# Designing a minibinder for a DUF1761 protein

The target is a DUF1761 domain-containing protein from Bacteroidota.

Target sequence: MENLAINHLAVFAAALSDFVVGALWYSPLLFVKVWMKETGITEEKMKKDNALVKYGLTFVFSLIITYNLAFFLGDPMMELSDYLLYSFLAGFGWASMAVGILSLFEMRGWKLMLINWGYVTVAFVVKGLILGLWR

Starting binder: LELLKKLFKKLLKMVKDQIKKVKKKIKKAKKAGDEKEAEDNEYDLKTYLGVAAMIEIILAMIDHHEHQ

Folding the sequences together gives this model.
Amino acid sequence: MENLAINHLAVFAAALSDFVVGALWYSPLLFVKVWMKETGITEEKMKKDNALVKYGLTFVFSLIITYNLAFFLGDPMMELSDYLLYSFLAGFGWASMAVGILSLFEMRGWKLMLINWGYVTVAFVVKGLILGLWR
Amino acid sequence: LELLKKLFKKLLKMVKDQIKKVKKKIKKAKKAGDEKEAEDNEYDLKTYLGVAAMIEIILAMIDHHEHQ
């Protein structure tokens, strides 16, 4: 019973952290320029996008991801290092590899795949860190 | 939980420093009459302000829990 108890505040914080990670990862500090070159998406096109729908759906998807990760990491007896390891395995081994498979059939370049894999893996590990520190 | 709060506070400071840098770039671009440079940096500023707001929300959630 307690092994399945979920801290909803931690889940919401971890879901919000995806926005922080994603915005910084695809910012001028890191990878936005390479990402724009590889995708062909211009700054003008990004300014025209419907931000409310995009970020609203992103948060819903992030909540779904985070609740599923919390269920996967649902043993409070595990050490923080186990939370981080299992979050890495889920982020890299499942999510990033699924993105890779789709990217190959969509004929995306290797640079774009590496950028996206990095984001997904870091995002999952940050979620695991939050869930582990806020049990 | 204290470690998590420290990490987000450090990240918020880094983002706020970046906001200051971008604001300087906007000011320089407007002085030079470079409207495109100013517009590009204003978009970046909007992004960084959003990130800072999200970090502040997360910190507020942590603070609320500590006072429960």

The structures and binding effects that follow, however plausible, are computed predictions rather than measurements.

## Positions on the binder's two helices

Trial 1 makes Asp40Lys and His65Tyr in the binder's second helix. The starting design, the first baseline, has no reliable placement on the target, so neither residue has known partners. In simulations, the variant is predicted to bind less favorably than the baseline and is set aside. Its placement is also uncertain, leaving no contacts to explain the result.

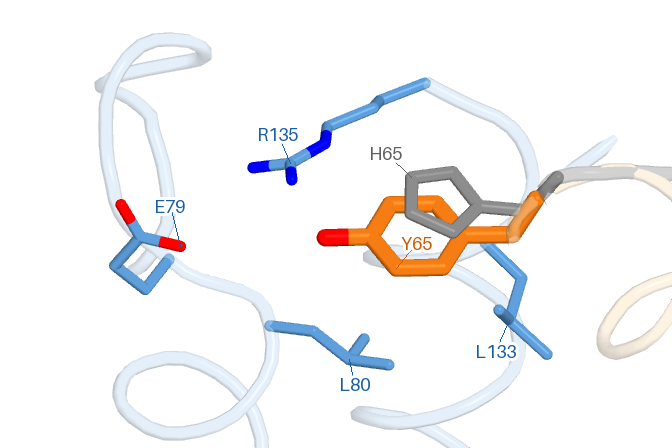
His65Tyr near the target's Glu79, Leu80, Leu133 and Arg135, with the old binder laid onto the new pose (old side chain gray, new one orange, target residues blue). Dashes in these pictures mark polar contacts in a single prediction; only those that persist from model to model count as bonds in the text.

Trial 2 makes Phe8Met in the first helix, again with no known partners. The variant's affinity is estimated to be close to the baseline's, and the edit is not kept. Exchanging a ring for a flexible hydrophobic chain leaves the binding mode unresolved.

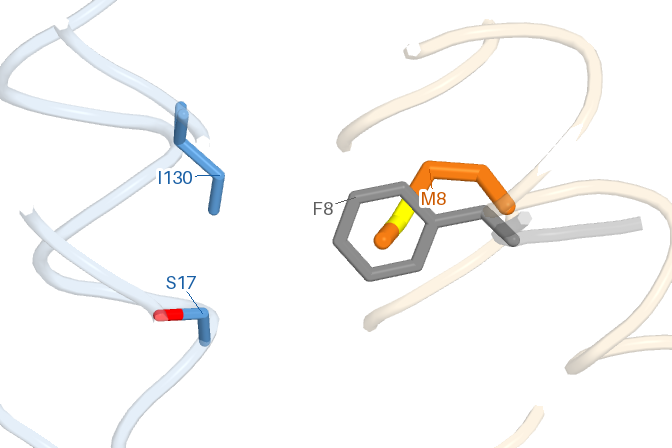
Phe8Met with the target's Ser17 and Ile130.

Trial 3 combines Phe8Leu with Asp44Tyr, in the second helix of the same unplaced design. With these edits, the binder is predicted to hold the target more firmly, and it becomes the baseline. A defined pose emerges: Tyr44 rests against the target's Pro28 and Glu43 and hydrogen-bonds to the latter, while Leu8 makes no lasting contact. Tyrosine plausibly suits a site offering both a proline ring and a carboxylate, which would repel aspartate, though neither edit is tested alone.

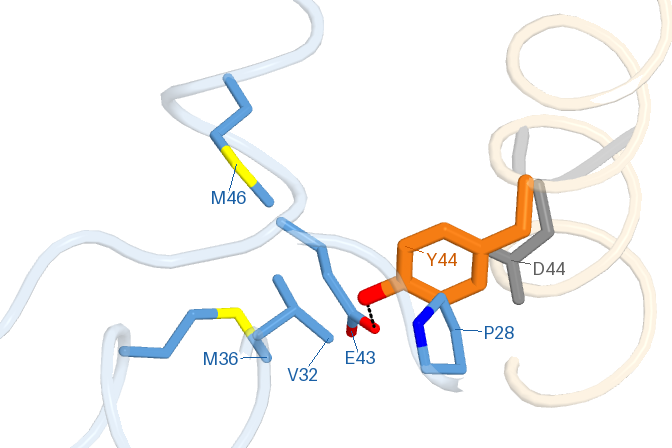
Asp44Tyr among the target's Pro28, Val32, Met36, Glu43 and Met46.

## From the target's Leu29 to its Trp134

Trial 4 makes Val15Leu and Gln18Arg in the first helix. Val15 has no consistent partner, and Gln18 lies against the target's Leu29. The expected effect on affinity is detrimental, so both edits are dropped. Arg18 keeps that contact, and Leu15 grazes the target's Leu24. The binder's Tyr48 loses Leu24, and its Met54 trades the target's Val20 for Phe19, suggesting that the larger side chains disturb the second helix's seating.

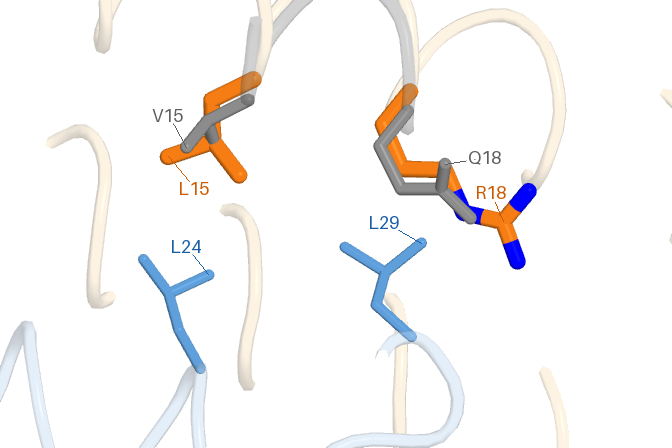
Gln18Arg and Val15Leu beside the target's Leu24 and Leu29.

Trial 5 makes Ile62Phe, late in the second helix, where isoleucine meets the target's Trp134. The variant is predicted to bind less favorably, and the baseline stands. Phe62 still meets Trp134, and the binder's Leu11 reaches the target's Leu24. However, the binder's Leu4 loses Trp134, its His65 loses the target's Leu9, and its Leu1 loses a backbone hydrogen bond to the target's Leu133. The ring probably crowds the spot where the binder's two ends gather.

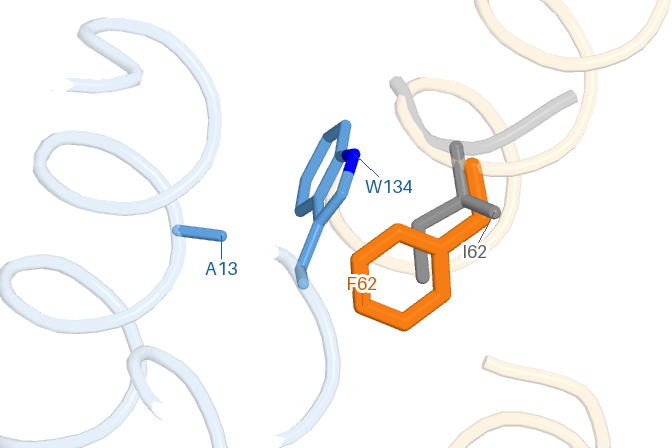
Ile62Phe with the target's Ala13 and Trp134.

Trial 6 pairs Gln18Glu with Met54Ile. Gln18 touches the target's Leu29, while Met54, in the second helix, touches the target's Leu16 and Val20. The variant's affinity is estimated to be higher than the baseline's, and both edits are carried forward. Glu18 preserves its contact, and Ile54 adds the target's Phe19 to methionine's partners. A stiffer, branched side chain may fit this hydrophobic patch more snugly, although the new charge at position 18 could also contribute.

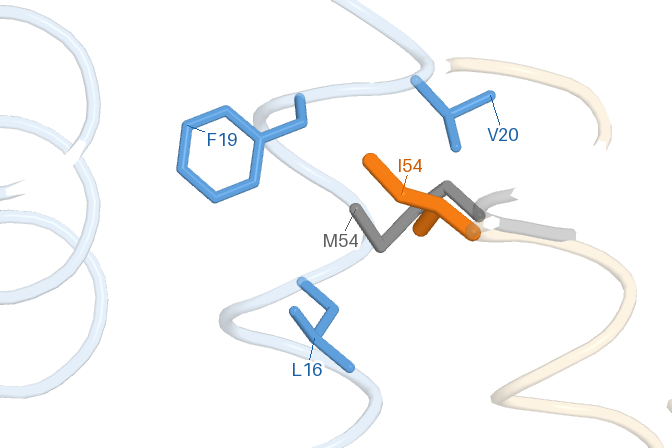
Met54Ile against the target's Leu16, Phe19 and Val20.

Trial 7 makes Leu1Met at the binder's nonhelical tip, where leucine touches the target's Trp134 and forms a backbone hydrogen bond with the target's Leu133. With methionine, the binder is predicted to grip more firmly, making this the baseline. Met1 keeps Trp134 but loses the hydrogen bond, and the binder's Leu4 loses the target's Ile130. A flexible, sulfur-containing chain may settle well against the indole ring, but the contacts alone do not explain the gain.

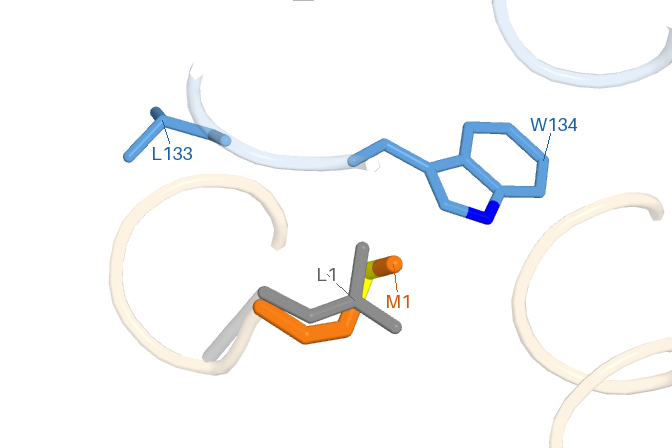
Leu1Met beside the target's Leu133 and Trp134.

Trial 8 makes Leu49Glu and Val51Ala in the second helix. Leu49 has no regular partner, whereas Val51 meets the target's Val20 and Leu24. The expected effect on affinity is beneficial, and the baseline takes both edits. Glu49 also stays clear of the target. Ala51 retains only Val20, while the binder's Val15 now reaches Leu24. Alanine favors helices and may let this one sit closer, and glutamate may suit a position away from the interface. Their contributions cannot be separated.

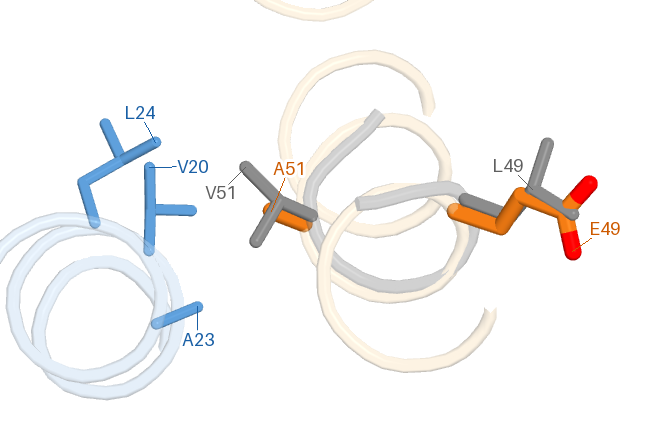
Val51Ala and Leu49Glu, shown with the target's Val20, Ala23 and Leu24.

## Along the binder's second helix

Trial 9 combines Met61Ile with Ile62Phe. Met61 lies across the target's Leu9, Phe12 and Ala13, and Ile62 touches the target's Trp134. In simulations, the variant is predicted to bind far less favorably than the baseline and is discarded. Ile61 gives up Ala13 for Trp134, Phe62 stays on Trp134, and the binder's Leu4 regains the target's Ile130. Phe62 was already unfavorable alone in an earlier baseline, and a branched residue at 61 may add to the trouble by lacking methionine's reach.

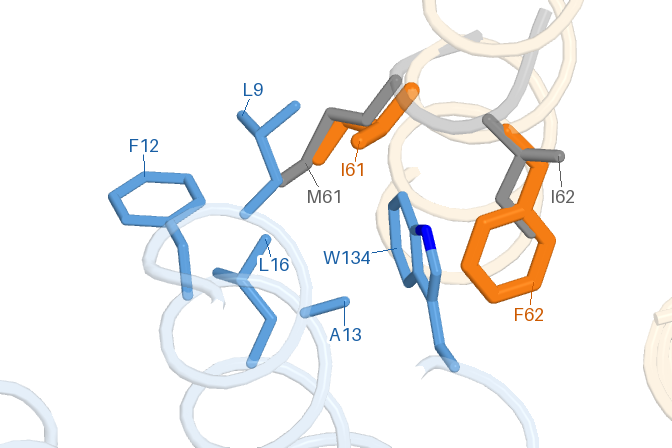
Met61Ile and Ile62Phe with the target's Leu9, Phe12, Ala13, Leu16 and Trp134.

Trial 10 makes Tyr43Phe and Tyr48Leu. Tyr43 leans on the target's Met46 and Lys47, while Tyr48 covers the target's Leu24, Ser27 and Leu29. The variant's affinity is estimated to be much lower, so both tyrosines stay. The binder no longer finds a dependable pose. Leucine probably cannot cover the surface that Tyr48 spans, though removing the hydroxyl from Tyr43 may matter too.

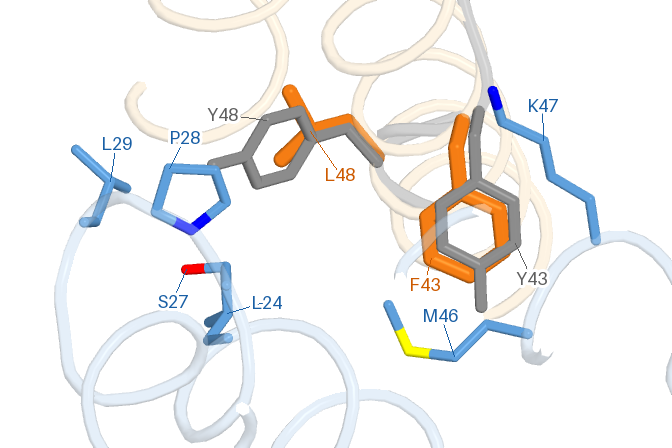
Tyr48Leu and Tyr43Phe laid onto the earlier design's pose, with the target's Leu24, Ser27, Pro28, Leu29, Met46 and Lys47.

Trial 11 makes Ala51Tyr and Ile54Phe. Both existing residues touch the target's Val20, and Ile54 also touches its Leu16 and Phe19. With the two rings, the binder is predicted to hold the target far less firmly, and the baseline is unchanged. The pose becomes uncertain, perhaps because closely packed helices leave too little room for one or both rings.

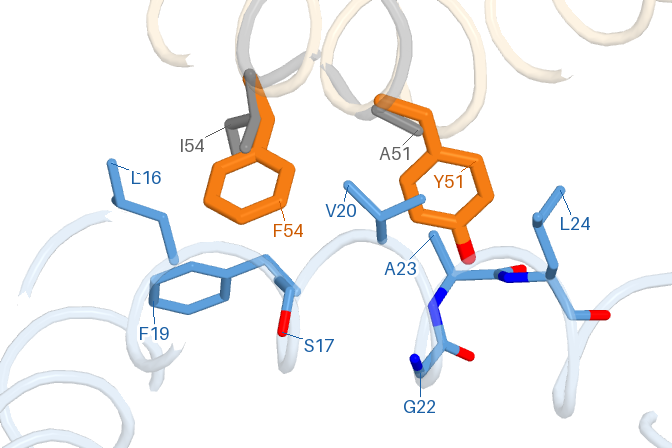
Ile54Phe and Ala51Tyr laid onto the earlier design's pose, with the target's Leu16, Ser17, Phe19, Val20, Gly22, Ala23 and Leu24.

Trial 12 makes Ala51Leu and Met61Phe. Ala51 faces the target's Val20, and Met61 its Leu9, Phe12 and Ala13. The expected effect on affinity is strongly detrimental, and neither edit is kept. Again, no reliable pose remains. Valine, tyrosine and leucine at position 51 all appear in designs predicted to be weaker than their alanine counterparts. This suggests a tight space, although each comparison includes a second edit.

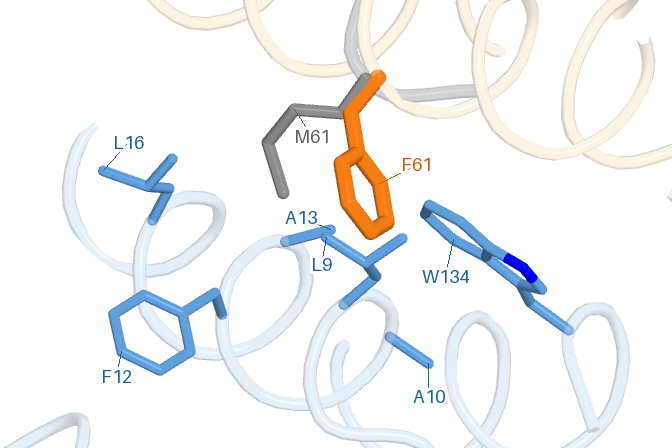
Met61Phe laid onto the earlier design's pose, with the target's Leu9, Ala10, Phe12, Ala13, Leu16 and Trp134.

## Along the binder's first helix

Trial 13 makes Leu3Glu, where leucine touches the target's Leu133. In simulations, the variant is expected to bind about as favorably as the baseline, which is retained. Glu3 has no stable contact with the target, so the leucine's contact appears to be peripheral and to contribute little.

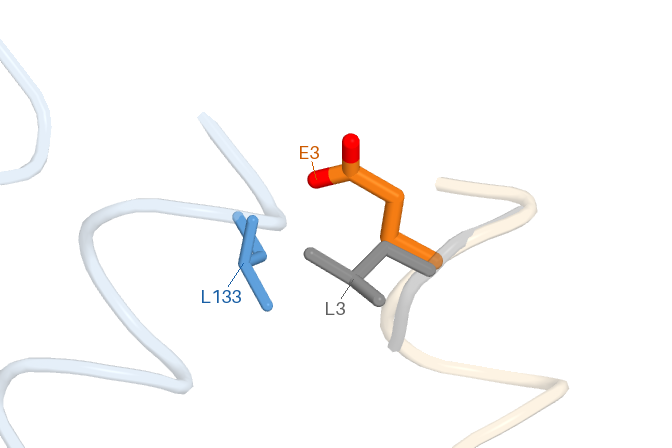
Leu3Glu near the target's Leu133.

Trial 14 makes Leu11Lys and Val15Gln. Leu11 only brushes the target's Val20 and Leu24, while Val15 sits against that same Leu24. The variant's affinity is estimated to be far below the baseline's, and it is dropped. Its placement is unresolved. Charged and polar groups are costly to bury against hydrophobic side chains, and these edits may also loosen the packing between the binder's own helices.

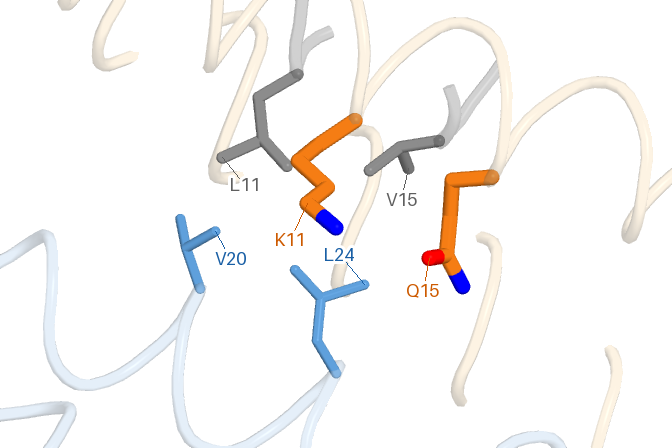
Leu11Lys and Val15Gln with the target's Val20 and Leu24.

## Around the target's Pro28 and Leu29

Trial 15 combines Leu7Ile with Tyr44Leu. Leu7 lightly touches the target's Leu129 and Leu133. In this baseline, Tyr44 meets the target's Pro28, Val32 and Glu43, hydrogen-bonding to the last. With both edits, the binder is predicted to hold the target less firmly, so neither is adopted. Ile7 keeps the same light contacts, but Leu44 retains only Pro28. The binder's Tyr48 also loses the target's Leu24 and Leu29, and its Ala51 loses the target's Val20. Tyrosine's reach and hydroxyl probably help seat this whole stretch of helix.

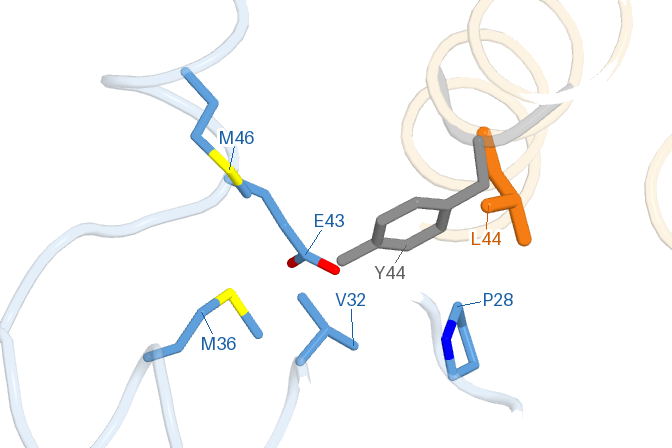
Tyr44Leu among the target's Pro28, Val32, Met36, Glu43 and Met46.

Trial 16 makes Tyr44Glu alone, replacing the same residue that links the target's Pro28, Val32 and Glu43. The expected effect on affinity is severely detrimental, and tyrosine stays. The new glutamate touches only Pro28, and the binder's Tyr48 loses the target's Leu24. The binder's Asp40 moves away from the like-charged Glu44 of the target, but any relief is evidently too small. Like leucine, glutamate lacks the ring and hydroxyl, and it probably adds repulsion from the target's Glu43.

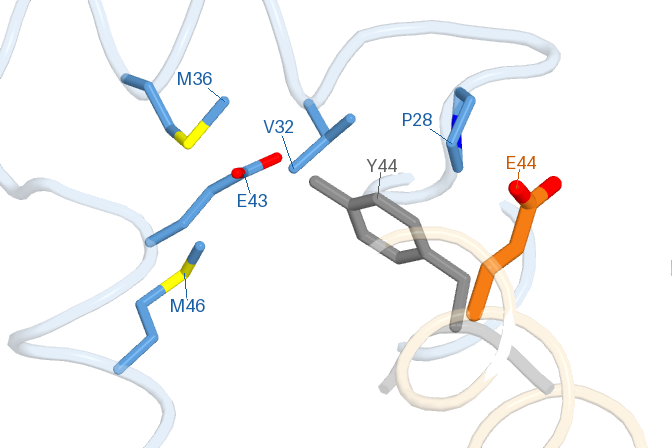
Tyr44Glu among the target's Pro28, Val32, Met36, Glu43 and Met46.

Trial 17 makes Glu18Asp and Glu39Lys. Glu18 rests on the target's Leu29, and Glu39, in the second helix, skims the target's Lys47. The variant is predicted to bind much less favorably and is not kept. Asp18 only grazes Leu29, while Lys39 stays near Lys47, now with a like charge. The binder's Tyr48 loses Leu29 and its Met61 loses the target's Phe12, although its Asp40 again moves away from the target's Glu44. Aspartate's shorter reach, its poorer fit to helices, or lysine's repulsion could each contribute.

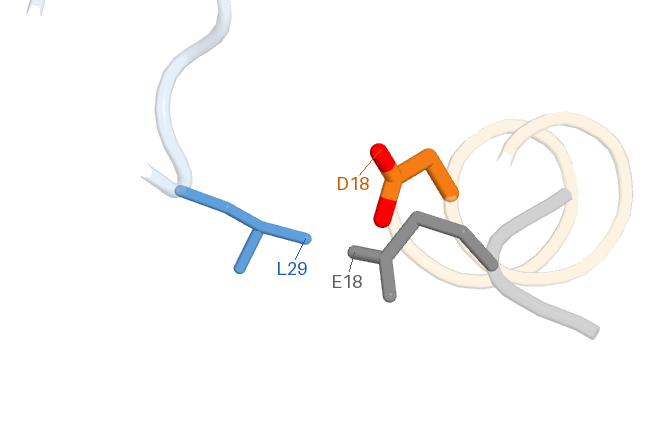
Glu18Asp beside the target's Leu29.

## What this target wants from a binder

The best design is the baseline from trial 8, carrying Leu1Met, Phe8Leu, Gln18Glu, Asp44Tyr, Leu49Glu, Val51Ala and Met54Ile. It has a confidently modelled interface and is predicted to bind far better than the start.

Final binder: MELLKKLLKKLLKMVKDEIKKVKKKIKKAKKAGDEKEAEDNEYYLKTYEGAAAIIEIILAMIDHHEHQ

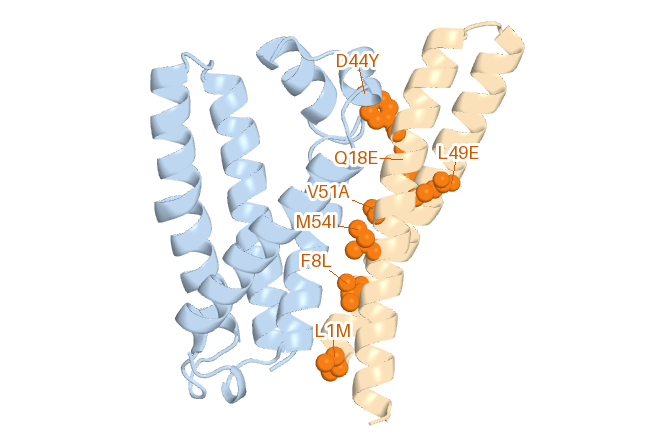
The whole final complex, with the target pale blue, the binder pale orange and side chains that differ from the start as orange spheres.

The predictions favor a binder whose second helix lays a hydrophobic face along the target, beginning with a group of tyrosines. The binder's Tyr44 has the clearest support, offering a ring to the target's Pro28 and Val32 and a hydrogen bond to its Glu43. The binder's Tyr48 covers the target's Leu24, Ser27 and Leu29, and its Tyr43 meets the target's Met46 and Lys47. Nearby, the binder's Lys36 forms salt bridges with the target's Glu43 and Glu44, and its Asp40 with the target's Lys47, though neither is tested alone.

Farther along, fit appears to matter more than bulk. The favored binder has a small Ala51, followed by Ile54, Ile55, Ile58 and a flexible Met61, against the target's hydrophobic stretch from Leu9 to Val20. Its Met1, Leu4, Ile62 and His65 gather around the target's Trp134. On the binder's first helix, the predictions favor hydrophobic residues at 11 and 15 and a glutamate long enough to reach the target's Leu29 from position 18, while position 3 tolerates a charge.

The predictions argue most directly against an acid at binder position 44 and phenylalanine at 62. Paired edits also caution against enlarging 51, placing rings at 54 or 61, removing the ring at 48, and making 11 and 15 polar.